# Exploring a minibinder against a type III secretion chaperone

Our target was a type III secretion system chaperone from Alcaligenaceae, possibly a single domain of it.

Target sequence: MSLSSYQALIAELGQTLGMADMAAGEDGYVGLMIDGHEIHLQHEAEDDAVILFARLPEADPDRRDAIYAMLLAANVFWQGTRGATLGADFDTGRVFLADRRPRTGLDAESLSVWIEQFANVAAHWRQRIEDANDGGPLRTPDALDAAPAAPSGMPPAGSLA

Starting minibinder: SKSLKEQIADRLPEVEKALGVKTLSLEVKYDPEKKNLAINLKVEDKGVPKHFVIFLSGFDPDDVDKAVNAIYNSIDSMQDYQAFNQ

The predicted pose of the binder on its target:
């Protein structure tokens, strides 16, 4: 029941974005790649939730402690993430941005807006980690105080005819 | 000469070997006026079909490597998530 409603939501999202034949698999997964923005969607069946996630660059080992502290600071009351969570897998060191919402509160338009906002946060932290790996500053006063512009390359409605 | 879909498809065995997946379907649409590439890809990973939608604007149709790299990175990122979530 919840999976079929989620699959219908993903199909409707595809129509809204002009990406015909967008579909989630029977395990609730669909991967999107839009001009370098990797946005993965997963239905979590137990709670009927939608998870968005994106992989971010790994921290350079020489600067890892300071980079992780910067990521933790961004998570404090979501000040640097607009509700998403930055994390690193303890076993692999992989860095992720992830967010999660109930499916029942989403329609195609609100999911599209959420994906756009999530992609913008992911692009921001990708750049911050890349800069930090290259020796750039690790503490800045300008966290995500305002909504970043939509990512370059997000397709307008109907761009995939 | 090979179509863009055929050129991408010829490269999929290297992705399959590298990531341990099997291609189930590949659809490729290229709009030469807008230079938009749209890929709908389904692979089997550990017995489970996984769906990908890839959209590349400003795409040079001679740059098959870019399309193949987008496919590789999408699948690799999905596999990292699954390993994390075991």
């Amino acid at each position: 029941m919840s999976l079929s409603s989620y699959q219908a939501l993903i199909a409707e999202l595809g129509q809204t974005l002009g990406m015909a034949d967008m579909a989630a698999g029977e395990d609730g997964y669909v991967g999107l790649m839009i001009d370098g923005h990797e946005i993965h969607l997963q239905h979590e069946a137990e709670d009927d939730a939608v998870i968005l996630f994106a992989r971010l660059p790994e921290a350079d080992p020489d600067r890892r402690d300071a980079i992780y502290a910067m990521l933790l600071a961004a998570n404090v009351f979501w000040q640097g993430t607009r509700g998403a969570t930055l994390g690193a897998d303890f076993d692999t060191g992989r860095v992720f941005l992830a967010d999660r919402r109930p499916r029942t509160g989403l329609d195609a338009e609100s999911l599209s807006v959420w994906i756009e906002q999530f992609a913008n946060v992911a692009a921001h932290w990708r750049q911050r980690i890349e800069d930090a790996n290259d020796g750039g500053p690790l503490r800045t006063p300008d966290a995500l105080d305002a909504a970043p512009a939509a990512p370059s390359g997000m397709p307008p409605a109907g761009s995939l005819a | 000469s090979k179509s863009l879909k055929e050129q991408i498809a010829d490269r999929l065995p290297e992705v399959e070997k590298a990531l341990g997946v099997k291609t189930l379907s590949l659809e490729v649409k290229y709009d030469p006026e807008k230079k938009n590439l749209a890929i709908n890809l389904k692979v089997e990973d550990k017995g489970v079909p996984k769906h990908f939608v890839i959209f590349l604007s400003g795409f040079d149709p001679d740059d098959v490597d870019k399309a193949v790299n987008a496919i590789y990175n999408s699948i690799d990122s999905m596999q990292d998530y699954q390993a994390f979530n075991q």

All the structures and binding effects here are computed predictions, not experimental measurements.

## 1. F52I+V53I

We began on the binder's third strand, where F52 rested against target Y29 and G31, and V53 against target M19, M22 and L32. The step was predicted to be tolerated, leaving the baseline unchanged. I52 only grazed its neighbors, but I53 kept the backbone hydrogen bonds to target G31 and M33, which may have mattered more.

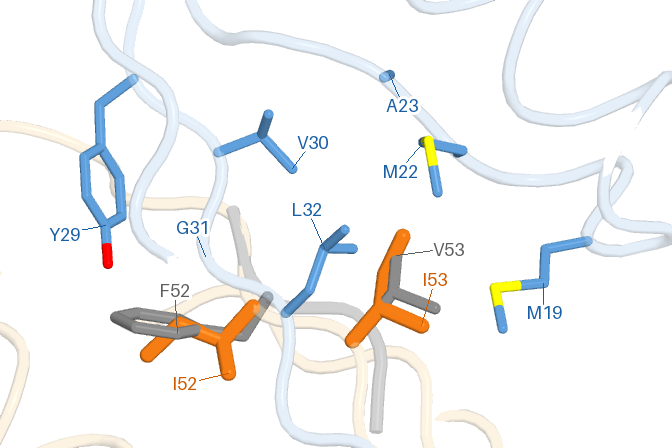
F52I+V53I near target M22, Y29, G31 and L32, with old side chains gray, new ones orange and target residues blue. Dashes in these pictures mark polar contacts in a single prediction; the description keeps to bonds found in a majority of the models.

## 2. K29M+K50A

Binder K29 had no lasting target contact, while K50 lay against target Y29 and formed a salt bridge with D27. This pair was computed to be strongly unfavorable. M29 found no partner, and A50 retained only target Y29. Losing the bridge was a plausible cause, though the substitutions were not separated.

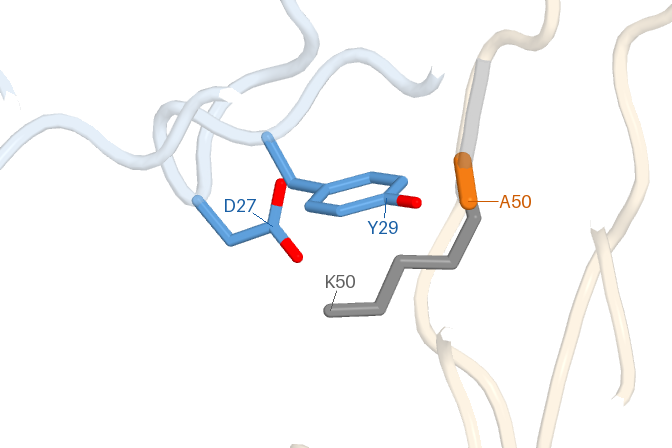
K50A beside target D27 and Y29.

## 3. K50R+F84P

Here the same lysine changed along with F84, which sat on the binder's second helix against target D89. The prediction was severely damaging. R50 preserved the salt bridge, whereas P84 merely brushed target I51. I would suspect the proline, which removed an aromatic ring and tends to disrupt helices.

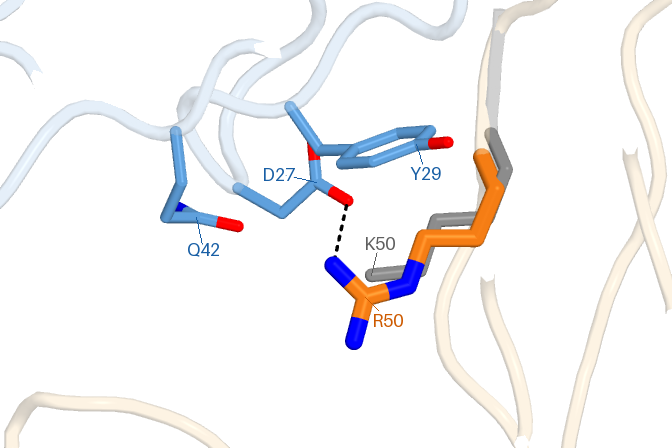
K50R among target D27, Y29 and Q42.

## 4. K50Y+F55L

Alongside K50, this step replaced binder F55, which touched target L160 and paired its backbone with M33 and D35. It was computed to be unfavorable. L55 kept that pairing and added target M19 and I34. Y50 still touched target D27 but lacked a charge, so the missing bridge may have outweighed the extra packing.

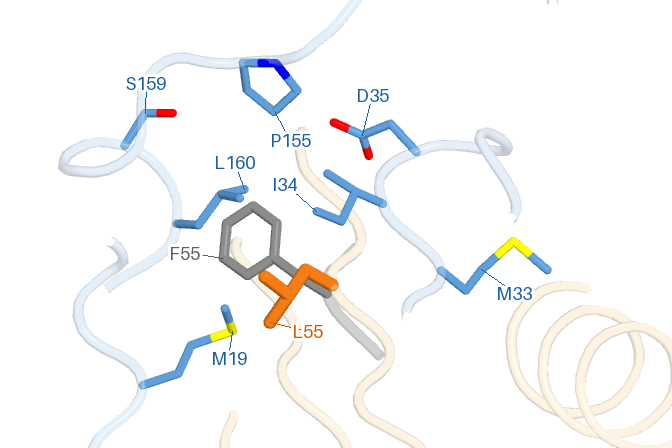
F55L near target M19, I34 and L160.

## 5. V53I+S77A

Binder V53 faced target M19, M22 and L32, while S77, on the second helix, hydrogen-bonded to target E38 and R55. These substitutions were predicted to be tolerated, without displacing the baseline. I53 reproduced the valine's contacts, and A77 still lay against target H40 and R55. The serine's hydroxyl seemed dispensable.

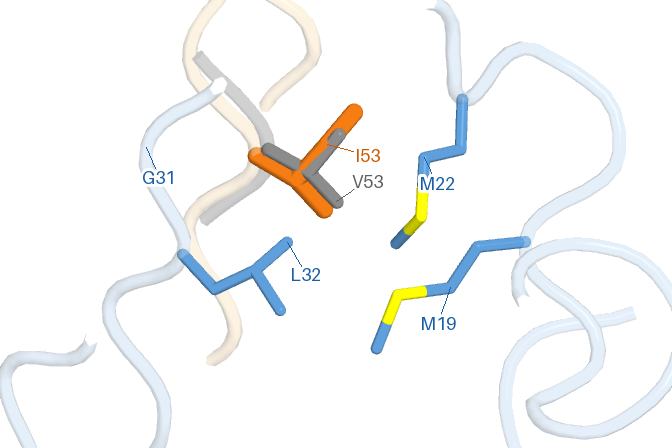
V53I near target M19, M22 and L32.

## 6. S74Y+Y81M

Further along that helix, Y81 leaned on target F53, while S74 only skimmed target Y29, M33 and H40. The computed effect was highly unfavorable. Yet Y74 hydrogen-bonded to the backbone of target G31 and L32, and M81 reached target H40, F53 and F96. Perhaps the bulky tyrosine crowded the paired strands, since binder F52 lost target G31.

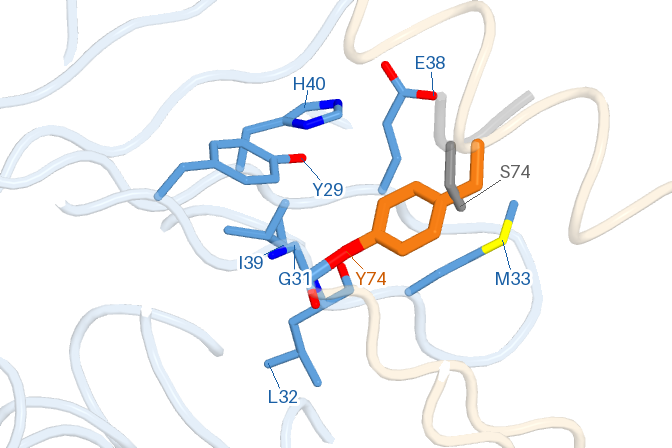
S74Y among target G31, L32, M33, E38 and H40.

## 7. K29E+Y81P

Again we had binder K29, without a stable partner, and Y81, against target F53. This combination was predicted to be damaging. E29 stayed out of contact, and P81 left target F53, only grazing D89, R94 and F96. Lost aromatic packing and a strained helix were both reasonable explanations.

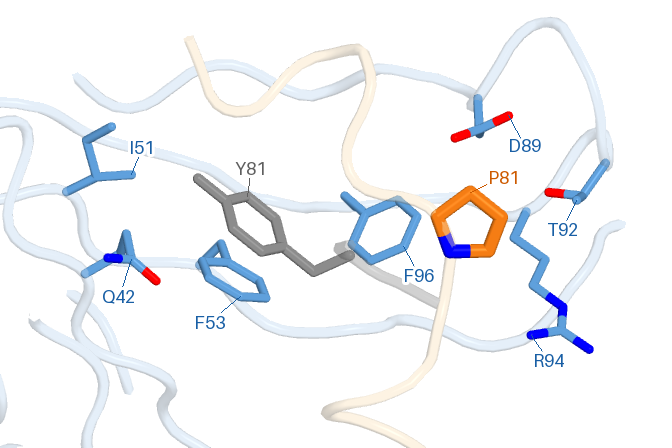
Y81P near target F53, D89, R94 and F96.

## 8. S57R+Y81W

Binder S57, on the third strand, hydrogen-bonded to target D35, and Y81 met target F53. The step was computed to be neutral, and the baseline stayed. R57 formed a salt bridge with target D35, while W81 kept target F53 and added Q42. Position 81 apparently accepted another aromatic ring, though the added contacts brought no net predicted gain.

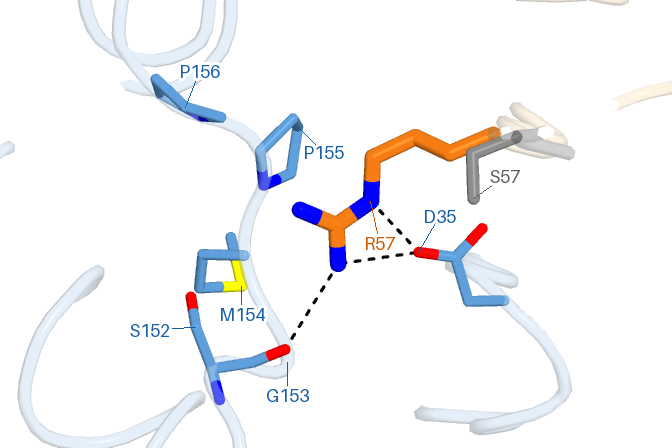
S57R near target D35 and S152.

## 9. N36K+H51Y

Binder N36, on the second strand, hardly reached target S159; H51, on the third, lay along target A23 and G25. The pair was predicted to be advantageous and became the baseline. Y51 added target A24 and kept the backbone bond to G31, whereas K36 had no persistent contact. The larger ring may have covered this target loop better, although neither substitution was tried alone.

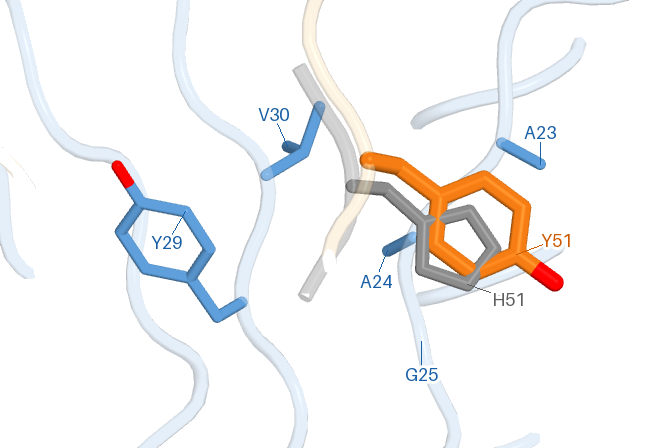
H51Y along target A23, A24 and G25.

## 10. S57F+S77V

In this baseline, binder S57 hydrogen-bonded to target D35, and S77 to target E38 and H40. Replacing both was computed to be unfavorable. F57 packed against target D35, P155 and L160, and V77 against H40 and R55. The hydrogen bonds at both positions disappeared, and a phenyl ring was probably a poor neighbor for the aspartate.

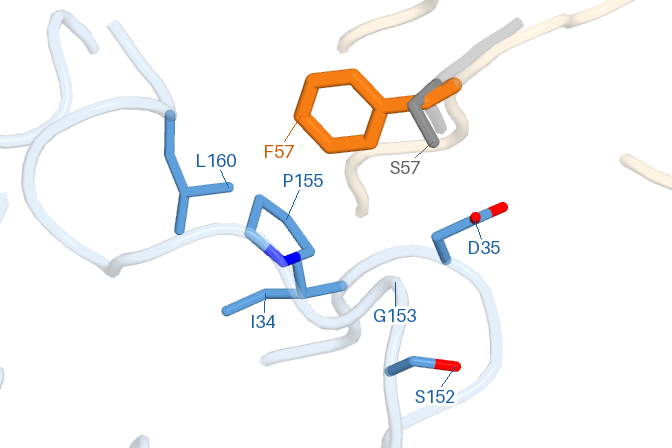
S57F near target D35, P155 and L160.

## 11. V53N+S77V

Now the same S77 substitution accompanied a change at V53, which packed against target M19, M22 and L32. The outcome was computed to be favorable, and both went into the baseline.

The binder shifted. N53 hydrogen-bonded to the backbone of target A23, and V77 settled against target H40 and F53. Binder K29 gained a salt bridge to target D21, while K50 lost its bridge to D27. Notice also that binder F55 now paired with target G31 and M33, occupying the hydrophobic patch V53 had left. Because S77V also appeared in the previous step, the benefit probably depended on N53 and this new strand alignment.

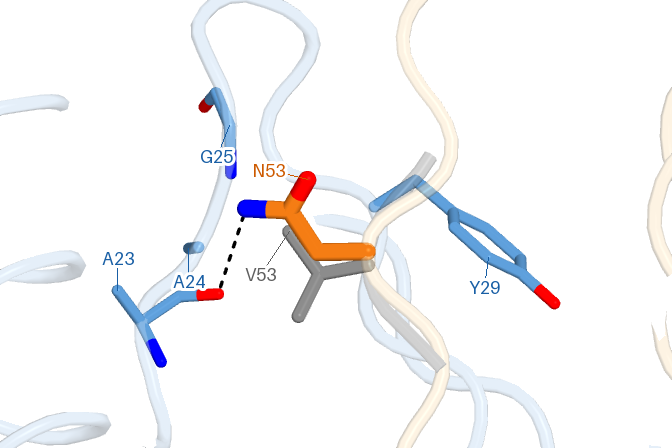
V53N near target A23, A24 and G25, with the old binder laid onto the new pose.

## 12. F52Y+I54L

In the shifted pose, binder F52 touched target Y29, and I54 touched target M33. These substitutions were predicted to be tolerated but were not carried forward. Y52 kept the ring contact, and L54 reached target Y29 as well as M33, as one might expect of conservative replacements.

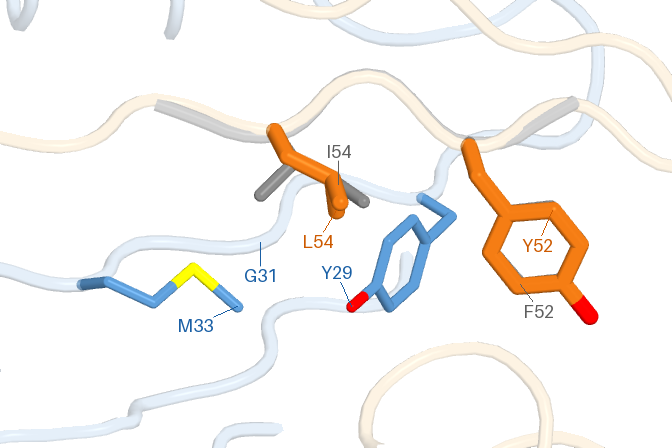
F52Y+I54L near target Y29, G31 and M33.

## 13. K36L+I54L

Binder K36 by now hydrogen-bonded to the backbone of target L17 and G18, while I54 rested on target M33. The predicted effect was damaging. L36 retained only target M19, and L54 traded target M33 for Y29 and G31. Since I54L had just been tolerated, suspicion fell on L36, perhaps through its branched shape.

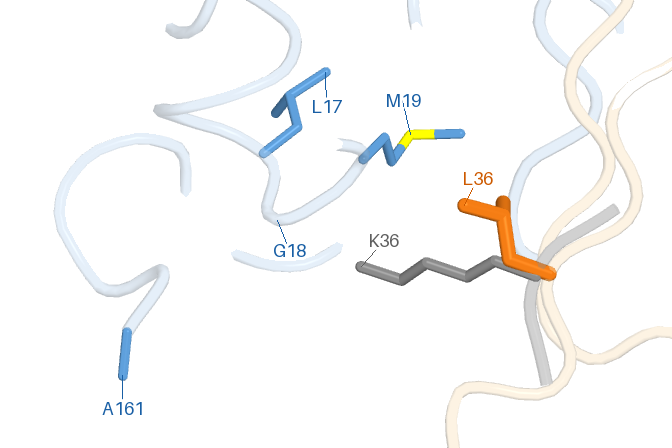
K36L near target L17, G18, M19 and A161.

## 14. I54L+L56F

Binder I54 and L56 both packed against target M33. Changing them together was computed to be neutral, so the baseline held. L54 and F56 each kept that contact, suggesting that the methionine accepted hydrophobic partners of different shapes.

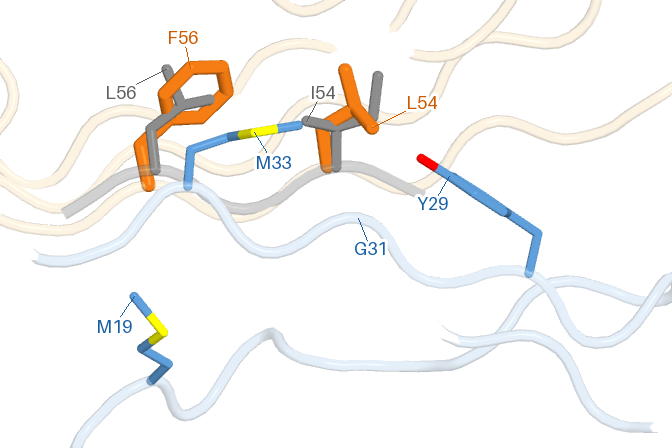
I54L+L56F near target Y29, G31 and M33.

## 15. K34S+N73T

Binder K34, in a loop, just brushed target G18; N73, on the second helix, hydrogen-bonded to target E38. This step was predicted to be damaging. S34 had no regular contact, and T73 scarcely reached target E38 or H40. Threonine was probably too short to replace the amide's hydrogen bond.

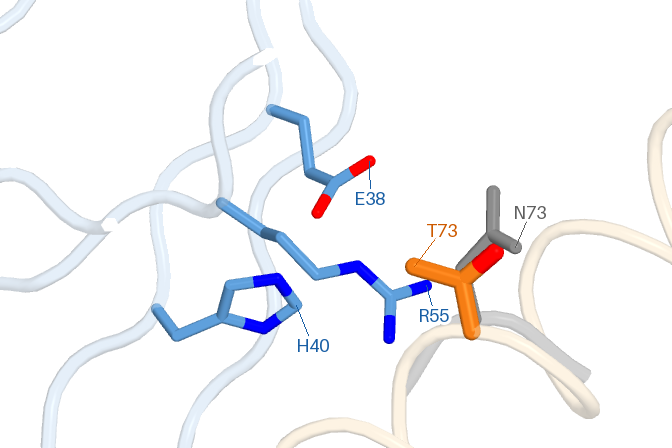
N73T near target E38 and H40.

## 16. K50E+F55I

Binder K50 now only grazed target D27, whereas F55 nestled among target M19, D21, M22, A23, V30 and L32. The pair was computed to be strongly unfavorable. The binder moved, putting E50 near the like charge of target D27. I55 kept only target M19 for packing and returned to the earlier backbone pairing with M33 and D35. The phenylalanine may have anchored the shifted pose.

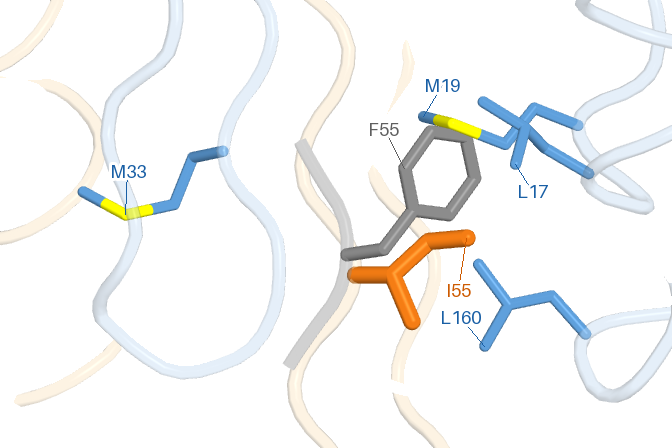
F55I near target L17, M19, M33 and L160, with the old binder laid onto the new pose.

## 17. I54A+F84Y

Binder I54 lay on target M33, and F84 on target D89 and F96. The substitutions were predicted to be tolerated, and the baseline remained. A54 still touched target M33, while Y84 added hydrogen bonds to target D89 and T92. The pose shifted, restoring binder K50's salt bridge but costing K36 its packing, so gains and losses may have canceled.

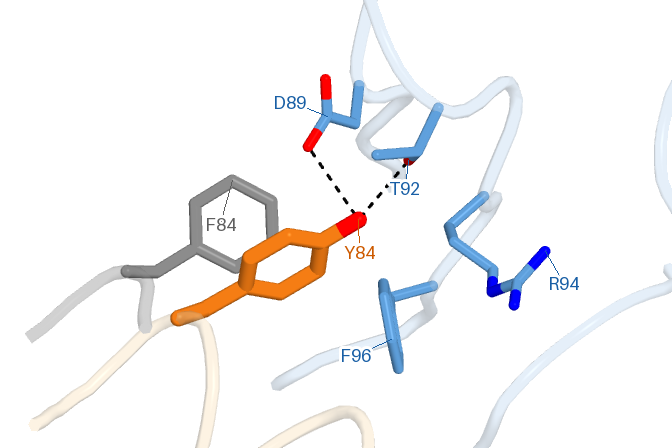
F84Y near target D89, T92 and F96.

## 18. K36M+K50E

Binder K36 bonded to the backbone of target L17 and G18, and K50 sat just within reach of target D27. This step was computed to be neutral and was not adopted. M36 kept only target M19, and E50 hardly touched D27. That pointed to F55I as the likelier problem in step 16. It also suggested that K36's hydrogen bonds were dispensable; the contacts did not explain why leucine had fared worse.

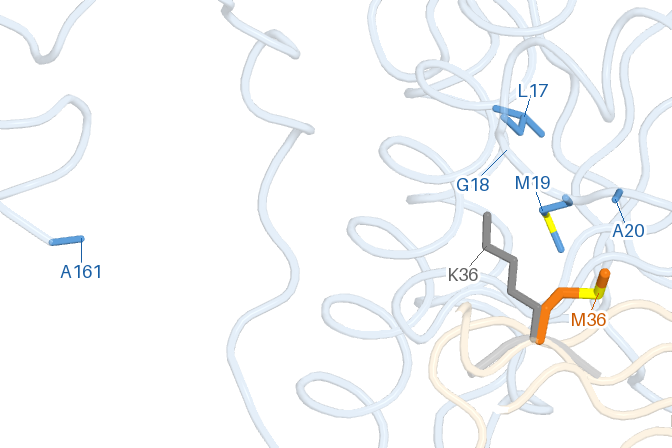
K36M near target L17, G18 and M19.

## What the predictions favored

The best design came from step 11, carried N36K+H51Y+V53N+S77V, and was predicted to be strongly advantageous over the start.

Final sequence: SKSLKEQIADRLPEVEKALGVKTLSLEVKYDPEKKKLAINLKVEDKGVPKYFNIFLSGFDPDDVDKAVNAIYNSIDVMQDYQAFNQ

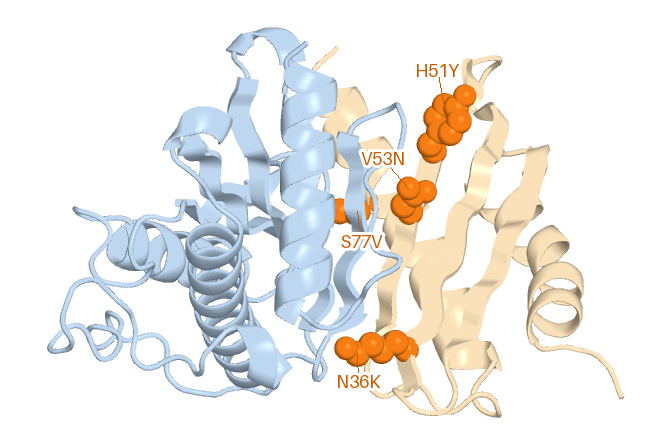
The final complex, with the target pale blue, the binder pale orange and side chains differing from the start as orange spheres.

So what did this target want? The predictions favored a binder strand paired with target G31 and M33, with tyrosine at 51 along the neighboring loop, asparagine at 53 bonding to target A23, and phenylalanine at 55 in the hydrophobic patch. Binder position 52 suited an aromatic ring, while 54 and 56 accepted varied nonpolar side chains.

On the binder's helix, they favored asparagine at 73 facing target E38, a small residue at 74, valine at 77 together with N53, and aromatic rings at 81 and 84. Binder D76 and D80, never varied, formed salt bridges with target R55 and R94.

Remember that substitutions came in pairs, so individual assignments remained inferences. With that caution, the predictions argued against helix prolines, bulk at 74, leucine at 36, phenylalanine at 57 and smaller side chains at 55. Removing the positive charge at 50 looked costly only in the original pose, where it bridged to target D27.